# Designing a nanobody against a bacterial pterin dehydratase

A protein surface that mixes charged and oily side chains poses a chemical problem: a binder must cover the nonpolar patches without stranding the neighbouring charges away from water. The target here, a putative bacterial pterin-4-alpha-carbinolamine dehydratase, offered such a site, mostly on helices. The binder was a nanobody (VHH) of 114 residues. All structures and binding effects described here were predicted by computation, and none was measured.

Target sequence: MPETLNPQQFNDLDNWDVDEKGQKISRSFKFKDFKEAWAFMSKCADYAEKMDHHPEWSNVYNKVEVTLTTHDAGGLTQKDLHLAQAMNSFSG

Starting nanobody: QVQLVETGGGLVQPGGSLRLSCTASGFTLSDYYNTWYRQAPGKQRELVAVIWDKDGSQNYTDSVRGRFTISRDNTKNMVYLQMNSLKPEDTAVYYCNVPNGDSWGQGTQVTVSS

Predicted complex (target, then binder):
């Protein structure tokens, strides 16, 4: 059973919002165009698949909306934090 | 049995440099993208750098971009982190990892202090 994290453990995570219940984090990413948004999503998909942890997300043109949570744990875990950190690094 | 071992940490003055090394046993590092993480006291582990298995491209967290370089030597099954222009805020235990690794090694301590 993965250990859940509380909202304070996400204090150093830039640009992500923790929901009111402390169970999900979300971020909106905006890119120059669709090609850049898709390249970002492709890197994220590969990373997510290899860590066996996948986002809830959508894409419209140059925007990618992402929500992370760990369903098995009913909240946030280290996998959510690490995937969010990776997405931040891929967007830079 | 899969294991990652970090070496190369130490005490260094601000502005100094260190090179960290990561060796793997039980698998080939180049079959996966490789990461460096760090953990300062009282904080969560944070991603520092990624090197991609497909094309060797690299990504960095903003706080180290331009100062740190991740690299890989496939013939030695090793990943490196070259850290230049070190700052006190870089003080942490540094860990290498692969995406689906459940166990973490001991890490290597980097201390930047005047």
């Amino acid at each position: 059973m993965p250990e859940t994290l509380n909202p304070q453990q996400f204090n150093d995570l830039d640009n992500w919002d923790v929901d009111e219940k402390g169970q999900k984090i979300s971020r909106s990413f905006k890119f120059k165009d669709f090609k850049e948004a898709w390249a970002f999503m492709s890197k994220c998909a590969d990373y997510a698949e290899k860590m066996d942890h996948h986002p809830e997300w959508s894409n419209v043109y140059n925007k990618v909306e992402v929500t992370l949570t760990t369903h098995d744990a009913g909240g946030l875990t280290q996998k959510d934090l690490h995937l969010a950190q990776a997405m931040n690094s891929f967007s830079g | 049995q899969v294991q990652l071992v970090e070496t190369g940490g130490g005490l260094v003055q601000p502005g100094g440099s260190l090179r960290l090394s990561c060796t793997a046993s039980g698998f080939t590092l180049s079959d996966y993208y490789n990461t460096w993480y760090r953990q300062a006291p009282g904080k969560q582990r944070e991603l520092v750098a990624v090197i991609w298995d497909k094309d060797g491209s690299q990504n960095y967290t903003d706080s180290v971009r331009g100062r740190f370089t991740i690299s890989r030597d496939n013939t030695k099954n090793m990943v490196y982190l070259q850290m230049n222009s070190l700052k006190p805020e870089d003080t942490a235990v540094y860990y290498c990892n692969v995406p689906n690794g459940d166990s973490w090694g001991q890490g290597t301590q980097v201390t930047v202090s005047s």

Residues are numbered sequentially along each chain, without an antibody numbering scheme. In the starting model, binder Tyr33, Thr35, Val50 and Trp52 gathered around target Tyr47, and binder Asp53 paired with target Lys50. The nanobody's framework took part alongside its CDR loops, with the backbones of Arg45 and Leu47 hydrogen bonded to target Gln85. Each trial was compared with the parent, meaning the best design up to that point.

Trial 1. With Asn100Val in place, the target was predicted to be engaged about as well as by the parent. In CDR3, Asn100 had rested against target Met51, whereas valine made no lasting contact. Binder Thr35 also left target Tyr47. Neither contact appeared to matter much in this setting, and the parent was kept.

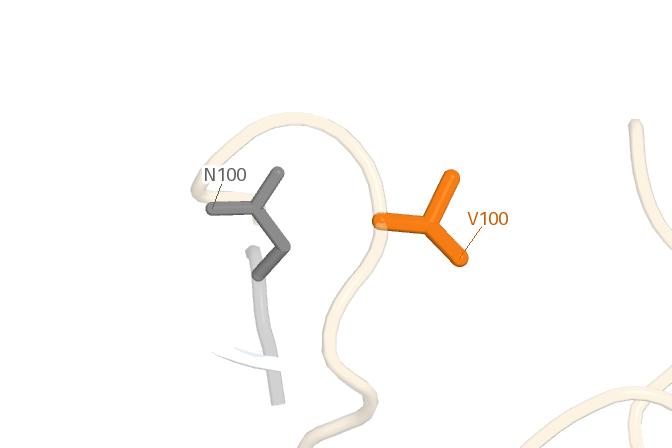
Asn100Val is shown with the old binder laid onto the new pose, the old side chain gray and the new one orange; target residues, blue in these close-ups, are too distant to be drawn here. Here and below, any dashes link polar atoms that lie close in one sampled model; the text follows the consensus of the predictions, so the two can differ.

Trial 2. For Val50Ala, the computed verdict on binding was strongly unfavorable. Val50, in CDR2, had lain against the ring of target Tyr47, and the alanine variant could not be placed reliably on the target. Removing valine's methyl branches may have left a gap beside the ring or loosened the binder's own packing. Valine stayed.

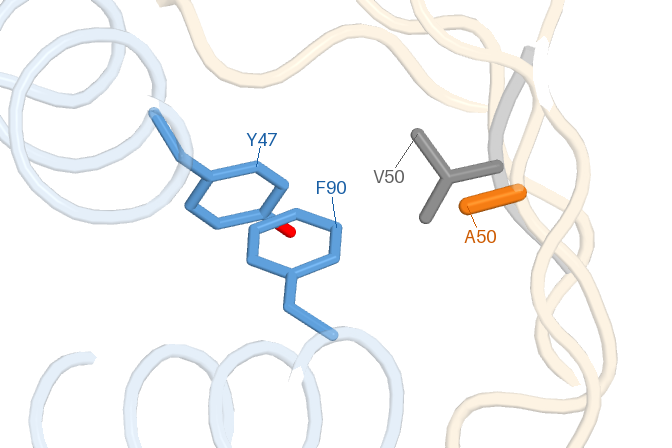
Val50Ala is shown with target Tyr47 and Phe90.

Trial 3. Once Tyr33Lys/Asn59Val was introduced, the binder was predicted to hold the target far more loosely. Tyr33, in CDR1, had covered target Tyr47 and Lys50 and hydrogen bonded to the Tyr47 backbone. Asn59, in CDR2, had hydrogen bonded to target Lys43 and the Ser89 backbone while touching Ser89 and Phe90. The variant had no dependable pose and was dropped. Lysine might be repelled by target Lys50, and valine has no side-chain hydrogen bonds to offer, but the two effects could not be separated.

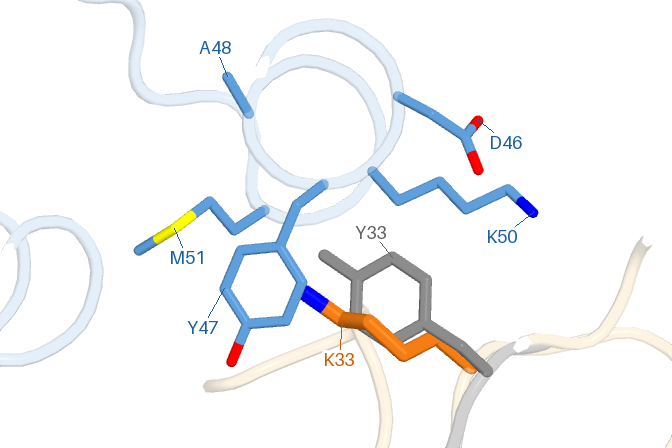
Tyr33Lys is shown with the variant laid onto the earlier design's pose, near target Asp46, Tyr47, Lys50 and Met51.

Trial 4. Pro99Ala left the binder's predicted affinity about where it was. The CDR3 proline had touched target Lys50 and Met51, and alanine reached only Lys50. Binder Asn100 also lost Met51, while Thr35 and Tyr37 lost their contacts with target Tyr47. A small residue thus seemed adequate at position 99, but the parent was retained.

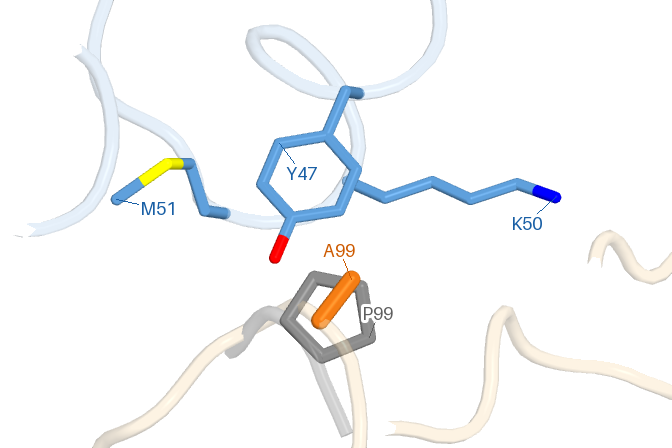
Pro99Ala is shown with target Tyr47, Lys50 and Met51.

Trial 5. With Asp31Lys in place, modelled binding was on a par with the parent's. Asp31, in CDR1, had only grazed target Lys50, and lysine made no persistent contact. Binder Thr35 again left target Tyr47. Tolerance of a charge reversal suggested that position 31 faced mostly water, and the change was not kept.

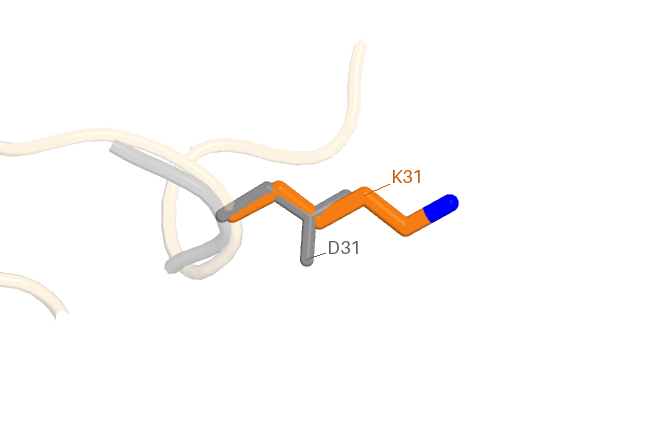
Asp31Lys is shown, with no target residue near enough to draw.

Trial 6. For Asp31Asn, the predicted effect on binding was neutral. Asparagine gave up the marginal contact with target Lys50, and binder Thr35 came off target Tyr47. Negative, positive and uncharged residues had now fared alike at position 31, so its charge seemed unimportant. The parent stood.

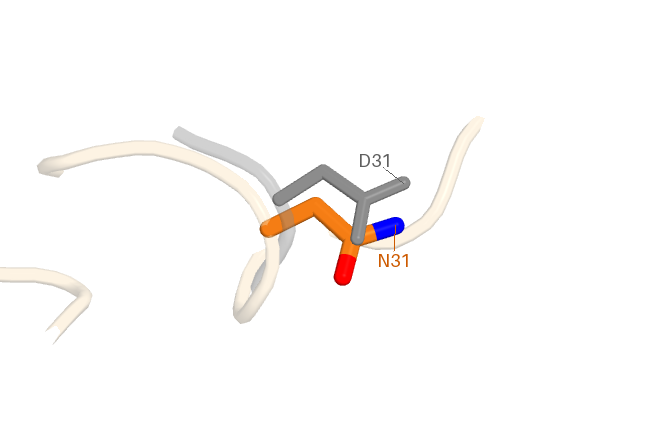
Asp31Asn is shown, with no target residue within drawing range.

Trial 7. Once Gly101Asn was introduced, the binder was predicted to grip the target far more tightly. Neither residue at this CDR3 position made steady contact with the target. Elsewhere, framework Arg65 gained a hydrogen bond to the backbone of target Ser89, while binder Thr35 and Tyr37 lost their contacts with target Tyr47. These shifts did not readily explain so large a gain. Glycine is unusually flexible, so replacing it may have steadied the loop. This variant became the parent.

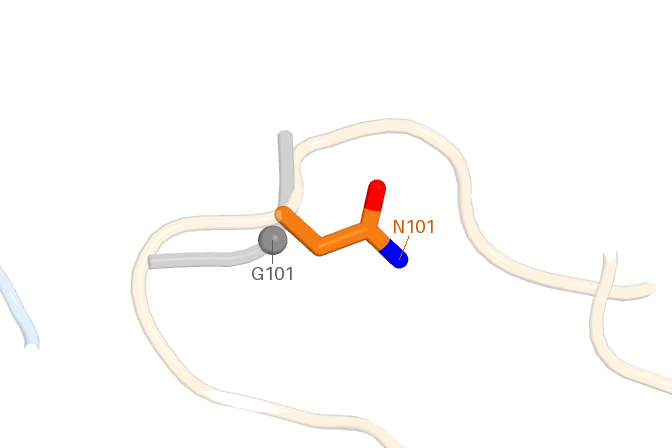
Gly101Asn is shown, with no target residue close enough to appear.

Trial 8. Lys54Ser rendered the binder weaker in the predictions. Lys54, in CDR2, had formed a salt bridge with target Asp46, despite lying near the like charge of target Lys50. The short, neutral serine made no stable contact, and binder Arg65 lost its bond to target Ser89. The attraction to Asp46 probably outweighed the nearby repulsion, and lysine was retained.

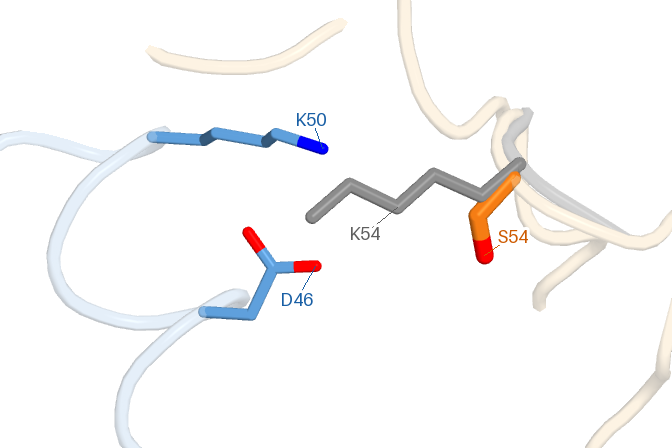
Lys54Ser is shown with target Asp46 and Lys50.

Trial 9. With Pro99Leu/Asn100Leu in place, the target was predicted to be engaged far worse than by the parent. Pro99 had touched target Lys50, and Asn100 had touched Met51 and, in this parent, hydrogen bonded to Lys79. Leu99 instead met Tyr47, and Leu100 met Lys50. Binder Trp52 came off target Tyr47 and Arg65 off Ser89, while binder Tyr33 bonded to target Asp46 and binder Asp53 moved close to that same acid. The bulky pair may have pushed the interface out of register, though neither leucine could be blamed alone. Both were discarded.

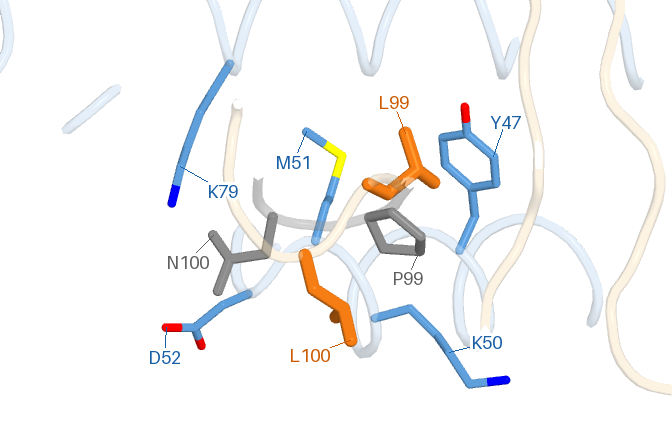
Pro99Leu/Asn100Leu is shown with target Tyr47, Lys50, Met51, Asp52 and Lys79.

Trial 10. For Asn59Tyr, the computed verdict on binding was strongly unfavorable. Asparagine's compact amide had hydrogen bonded to target Lys43 and the Ser89 backbone, close against Phe90. With tyrosine, no trustworthy pose emerged. A large ring probably could not reproduce that short-range polar fit, and Asn59 stayed.

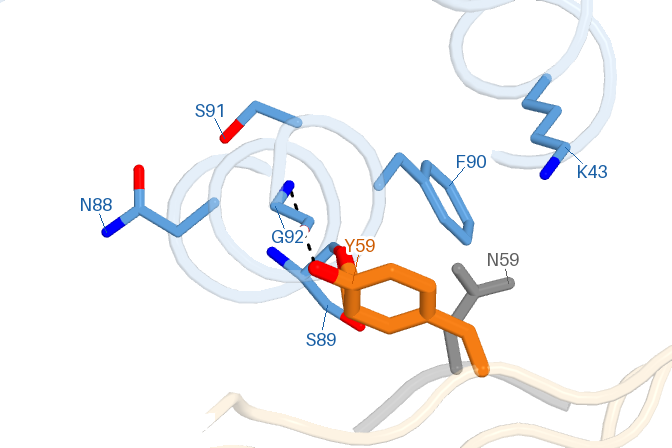
Asn59Tyr is shown with target Lys43, Ser89, Phe90 and neighbouring residues.

Trial 11. Once Trp52Ile was introduced, the binder was expected to hold the target far more loosely. The CDR2 tryptophan had spanned target Lys43, Asp46, Tyr47 and Phe90, but isoleucine reached only Lys43. Binder Tyr33 traded its bond to the target Tyr47 backbone for one to Asp46, and binder Asp53 approached that like-charged residue. Binder Val50 lost target Tyr47, and Asn59 lost its bond to target Lys43. A branched, oily side chain seemed a poor match beside these charges, and it was not kept.

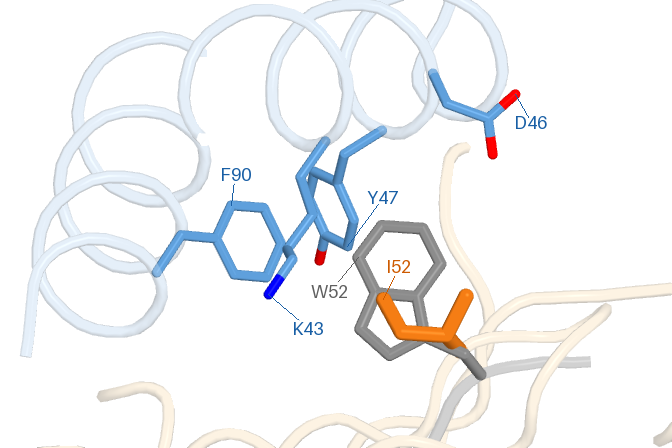
Trp52Ile is shown with target Lys43, Asp46, Tyr47 and Phe90.

Trial 12. Asp53Asn rendered the binder much weaker in the predictions. Asp53, in CDR2, had formed a salt bridge with target Lys50, and the variant had no convincing pose. Because asparagine keeps nearly the same shape, the loss pointed to the negative charge itself. Aspartate was retained.

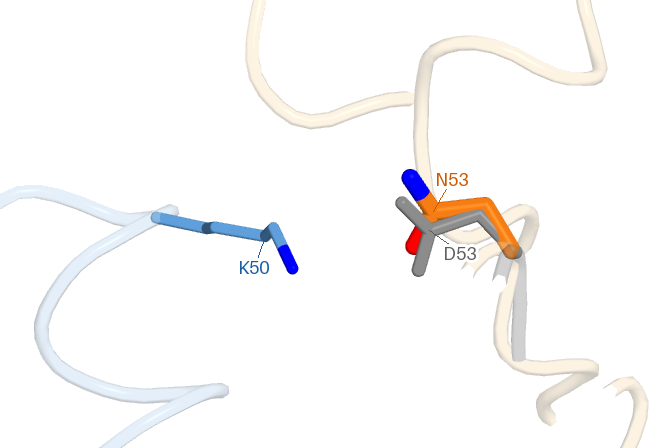
Asp53Asn is shown with the variant laid onto the earlier design's pose, beside target Lys50.

Trial 13. With Trp52Ser in place, the target was predicted to be engaged better than by the parent. Serine kept none of tryptophan's contacts with target Lys43, Asp46, Tyr47 and Phe90. Much as with isoleucine, binder Tyr33 switched its hydrogen bond to target Asp46, Asp53 neared that acid, and Val50 left target Tyr47. Binder Arg65 also lost its bond to target Ser89. The contacts therefore did not explain the opposite outcomes. Perhaps serine left the target's charges accessible to water, whereas isoleucine shielded them without supplying tryptophan's broad packing. This variant became the parent.

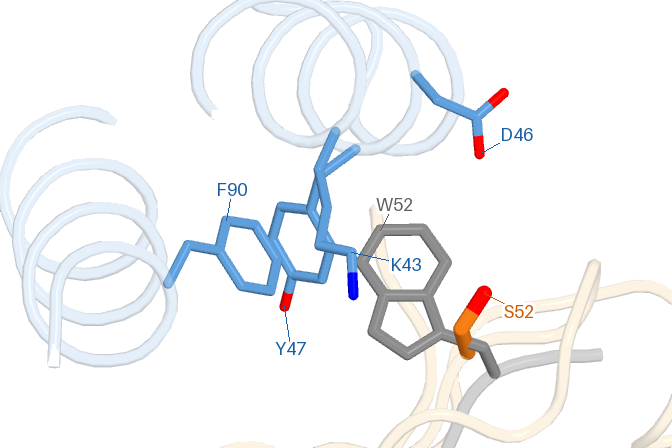
Trp52Ser is shown with target Lys43, Asp46, Tyr47 and Phe90.

Trial 14. For Ser57Gly/Pro99Tyr, the predicted effect on binding was strongly unfavorable. In CDR2, glycine gave up the hydrogen bond from Ser57 to target Lys43. Tyr99 kept proline's contacts with target Lys50 and Met51 but lost Tyr47. The missing bond, the added bulk or greater loop flexibility could each have contributed, and the pair was dropped.

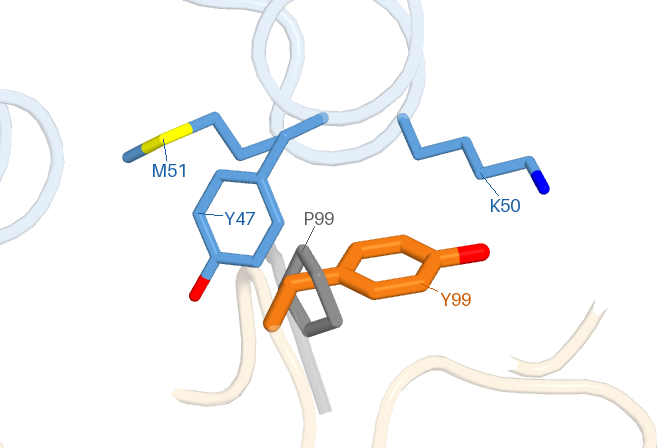
Pro99Tyr is shown with target Tyr47, Lys50 and Met51.

Trial 15. Once Asn100His was introduced, the binder was predicted to hold the target more loosely. Asn100 had touched target Met51 and hydrogen bonded to Lys79, while histidine only brushed Lys50 and Met51. Losing the Lys79 bond might explain the contrast with the tolerated valine in trial 1, whose parent had lacked that bond. Asparagine stayed.

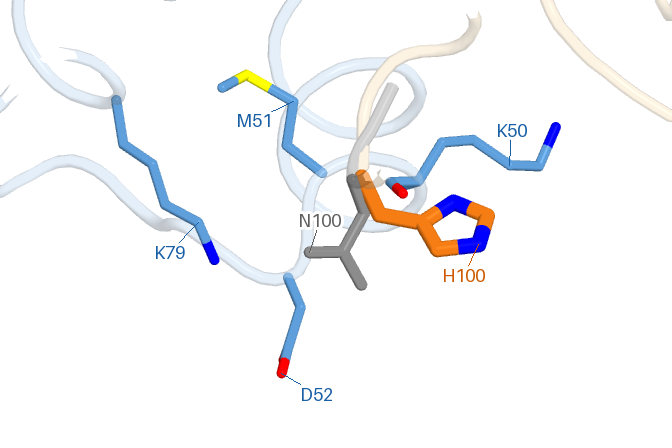
Asn100His is shown with target Lys50, Met51, Asp52 and Lys79.

Trial 16. Asp31Glu/Tyr33Leu rendered the binder stronger in the predictions. Neither acid at position 31 held a contact with the target. Leu33 preserved tyrosine's packing against target Tyr47 and Lys50 but gave up its contacts with Asp46, including the hydrogen bond. Binder Lys54 moved nearer target Lys50, and framework Gln44 lost its bond to target Gln78. Leucine may suit the ring of Tyr47 and the hydrocarbon stem of Lys50, but neither change was tested alone. Both were carried forward in the new parent.

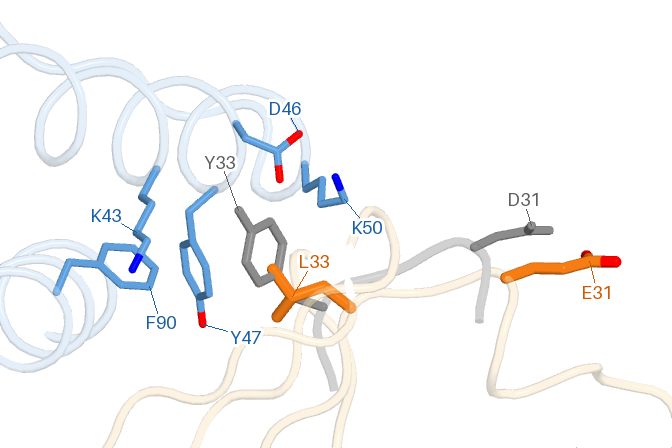
Asp31Glu/Tyr33Leu is shown with target Lys43, Asp46, Tyr47, Lys50 and Phe90.

Trial 17. With Asn59Tyr in place on this parent, modelled binding was worse. This time tyrosine found a pose against target Lys43, Ser89 and Phe90, but without asparagine's hydrogen bond to the Ser89 backbone. Binder Lys54 lost its packing against target Asp46, although Gln44 regained its bond to target Gln78. As in trial 10, a ring seemed a poor substitute for the amide, and Asn59 was kept.

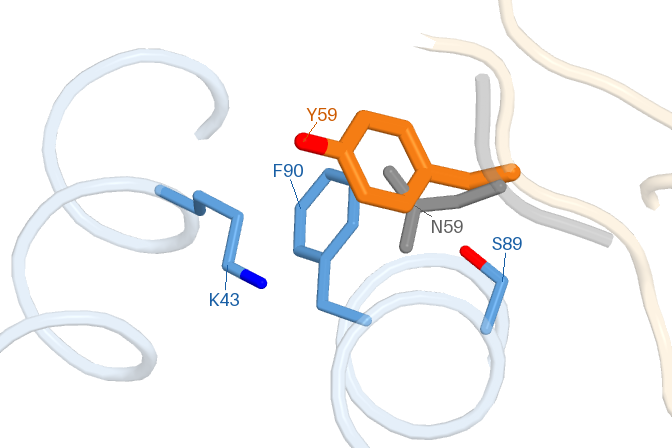
Asn59Tyr is shown with target Lys43, Ser89 and Phe90.

The best design overall came from trial 16 and carried Asp31Glu/Tyr33Leu/Trp52Ser/Gly101Asn. It was predicted to bind far better than the starting nanobody, with a confidently modelled interface.

Final nanobody: QVQLVETGGGLVQPGGSLRLSCTASGFTLSEYLNTWYRQAPGKQRELVAVISDKDGSQNYTDSVRGRFTISRDNTKNMVYLQMNSLKPEDTAVYYCNVPNNDSWGQGTQVTVSS

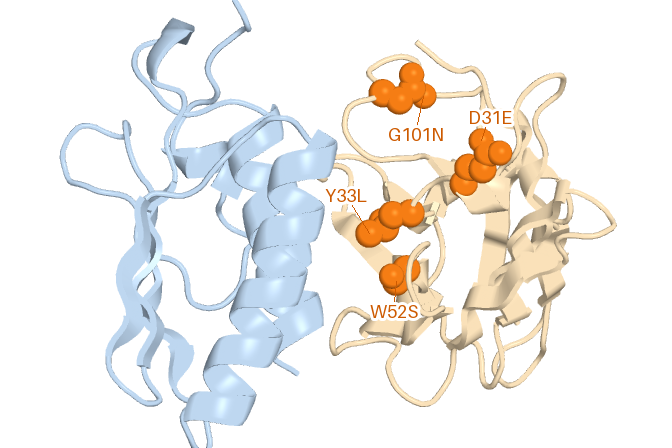
The whole final complex is shown with the target pale blue, the binder pale orange and the side chains that differ from the start as orange spheres.

The predictions favored a binder that covered target Tyr47, Lys50 and Met51 with modestly sized side chains: Leu33, Thr35, Val50 and Pro99. Beside that patch they favored complementary charges, with binder Asp53 facing target Lys50 and binder Lys54 facing target Asp46. They also favored asparagine at binder position 59, bonded to the target Ser89 backbone, and at position 100, against target Met51. Framework contacts with target Gln9, Leu81, His82, Gln85 and Ala86 completed the interface, though the binder residues making them were never varied.

Serine at binder position 52 and asparagine at 101 helped without steady contacts of their own, while position 31 tolerated varied charges. The predictions argued against neutralizing Asp53 or Lys54, shrinking Val50, or placing isoleucine at 52, tyrosine at 59 or histidine at 100. Bulky residues at 99 and lysine at 33 also looked risky, although they were tried only alongside other changes.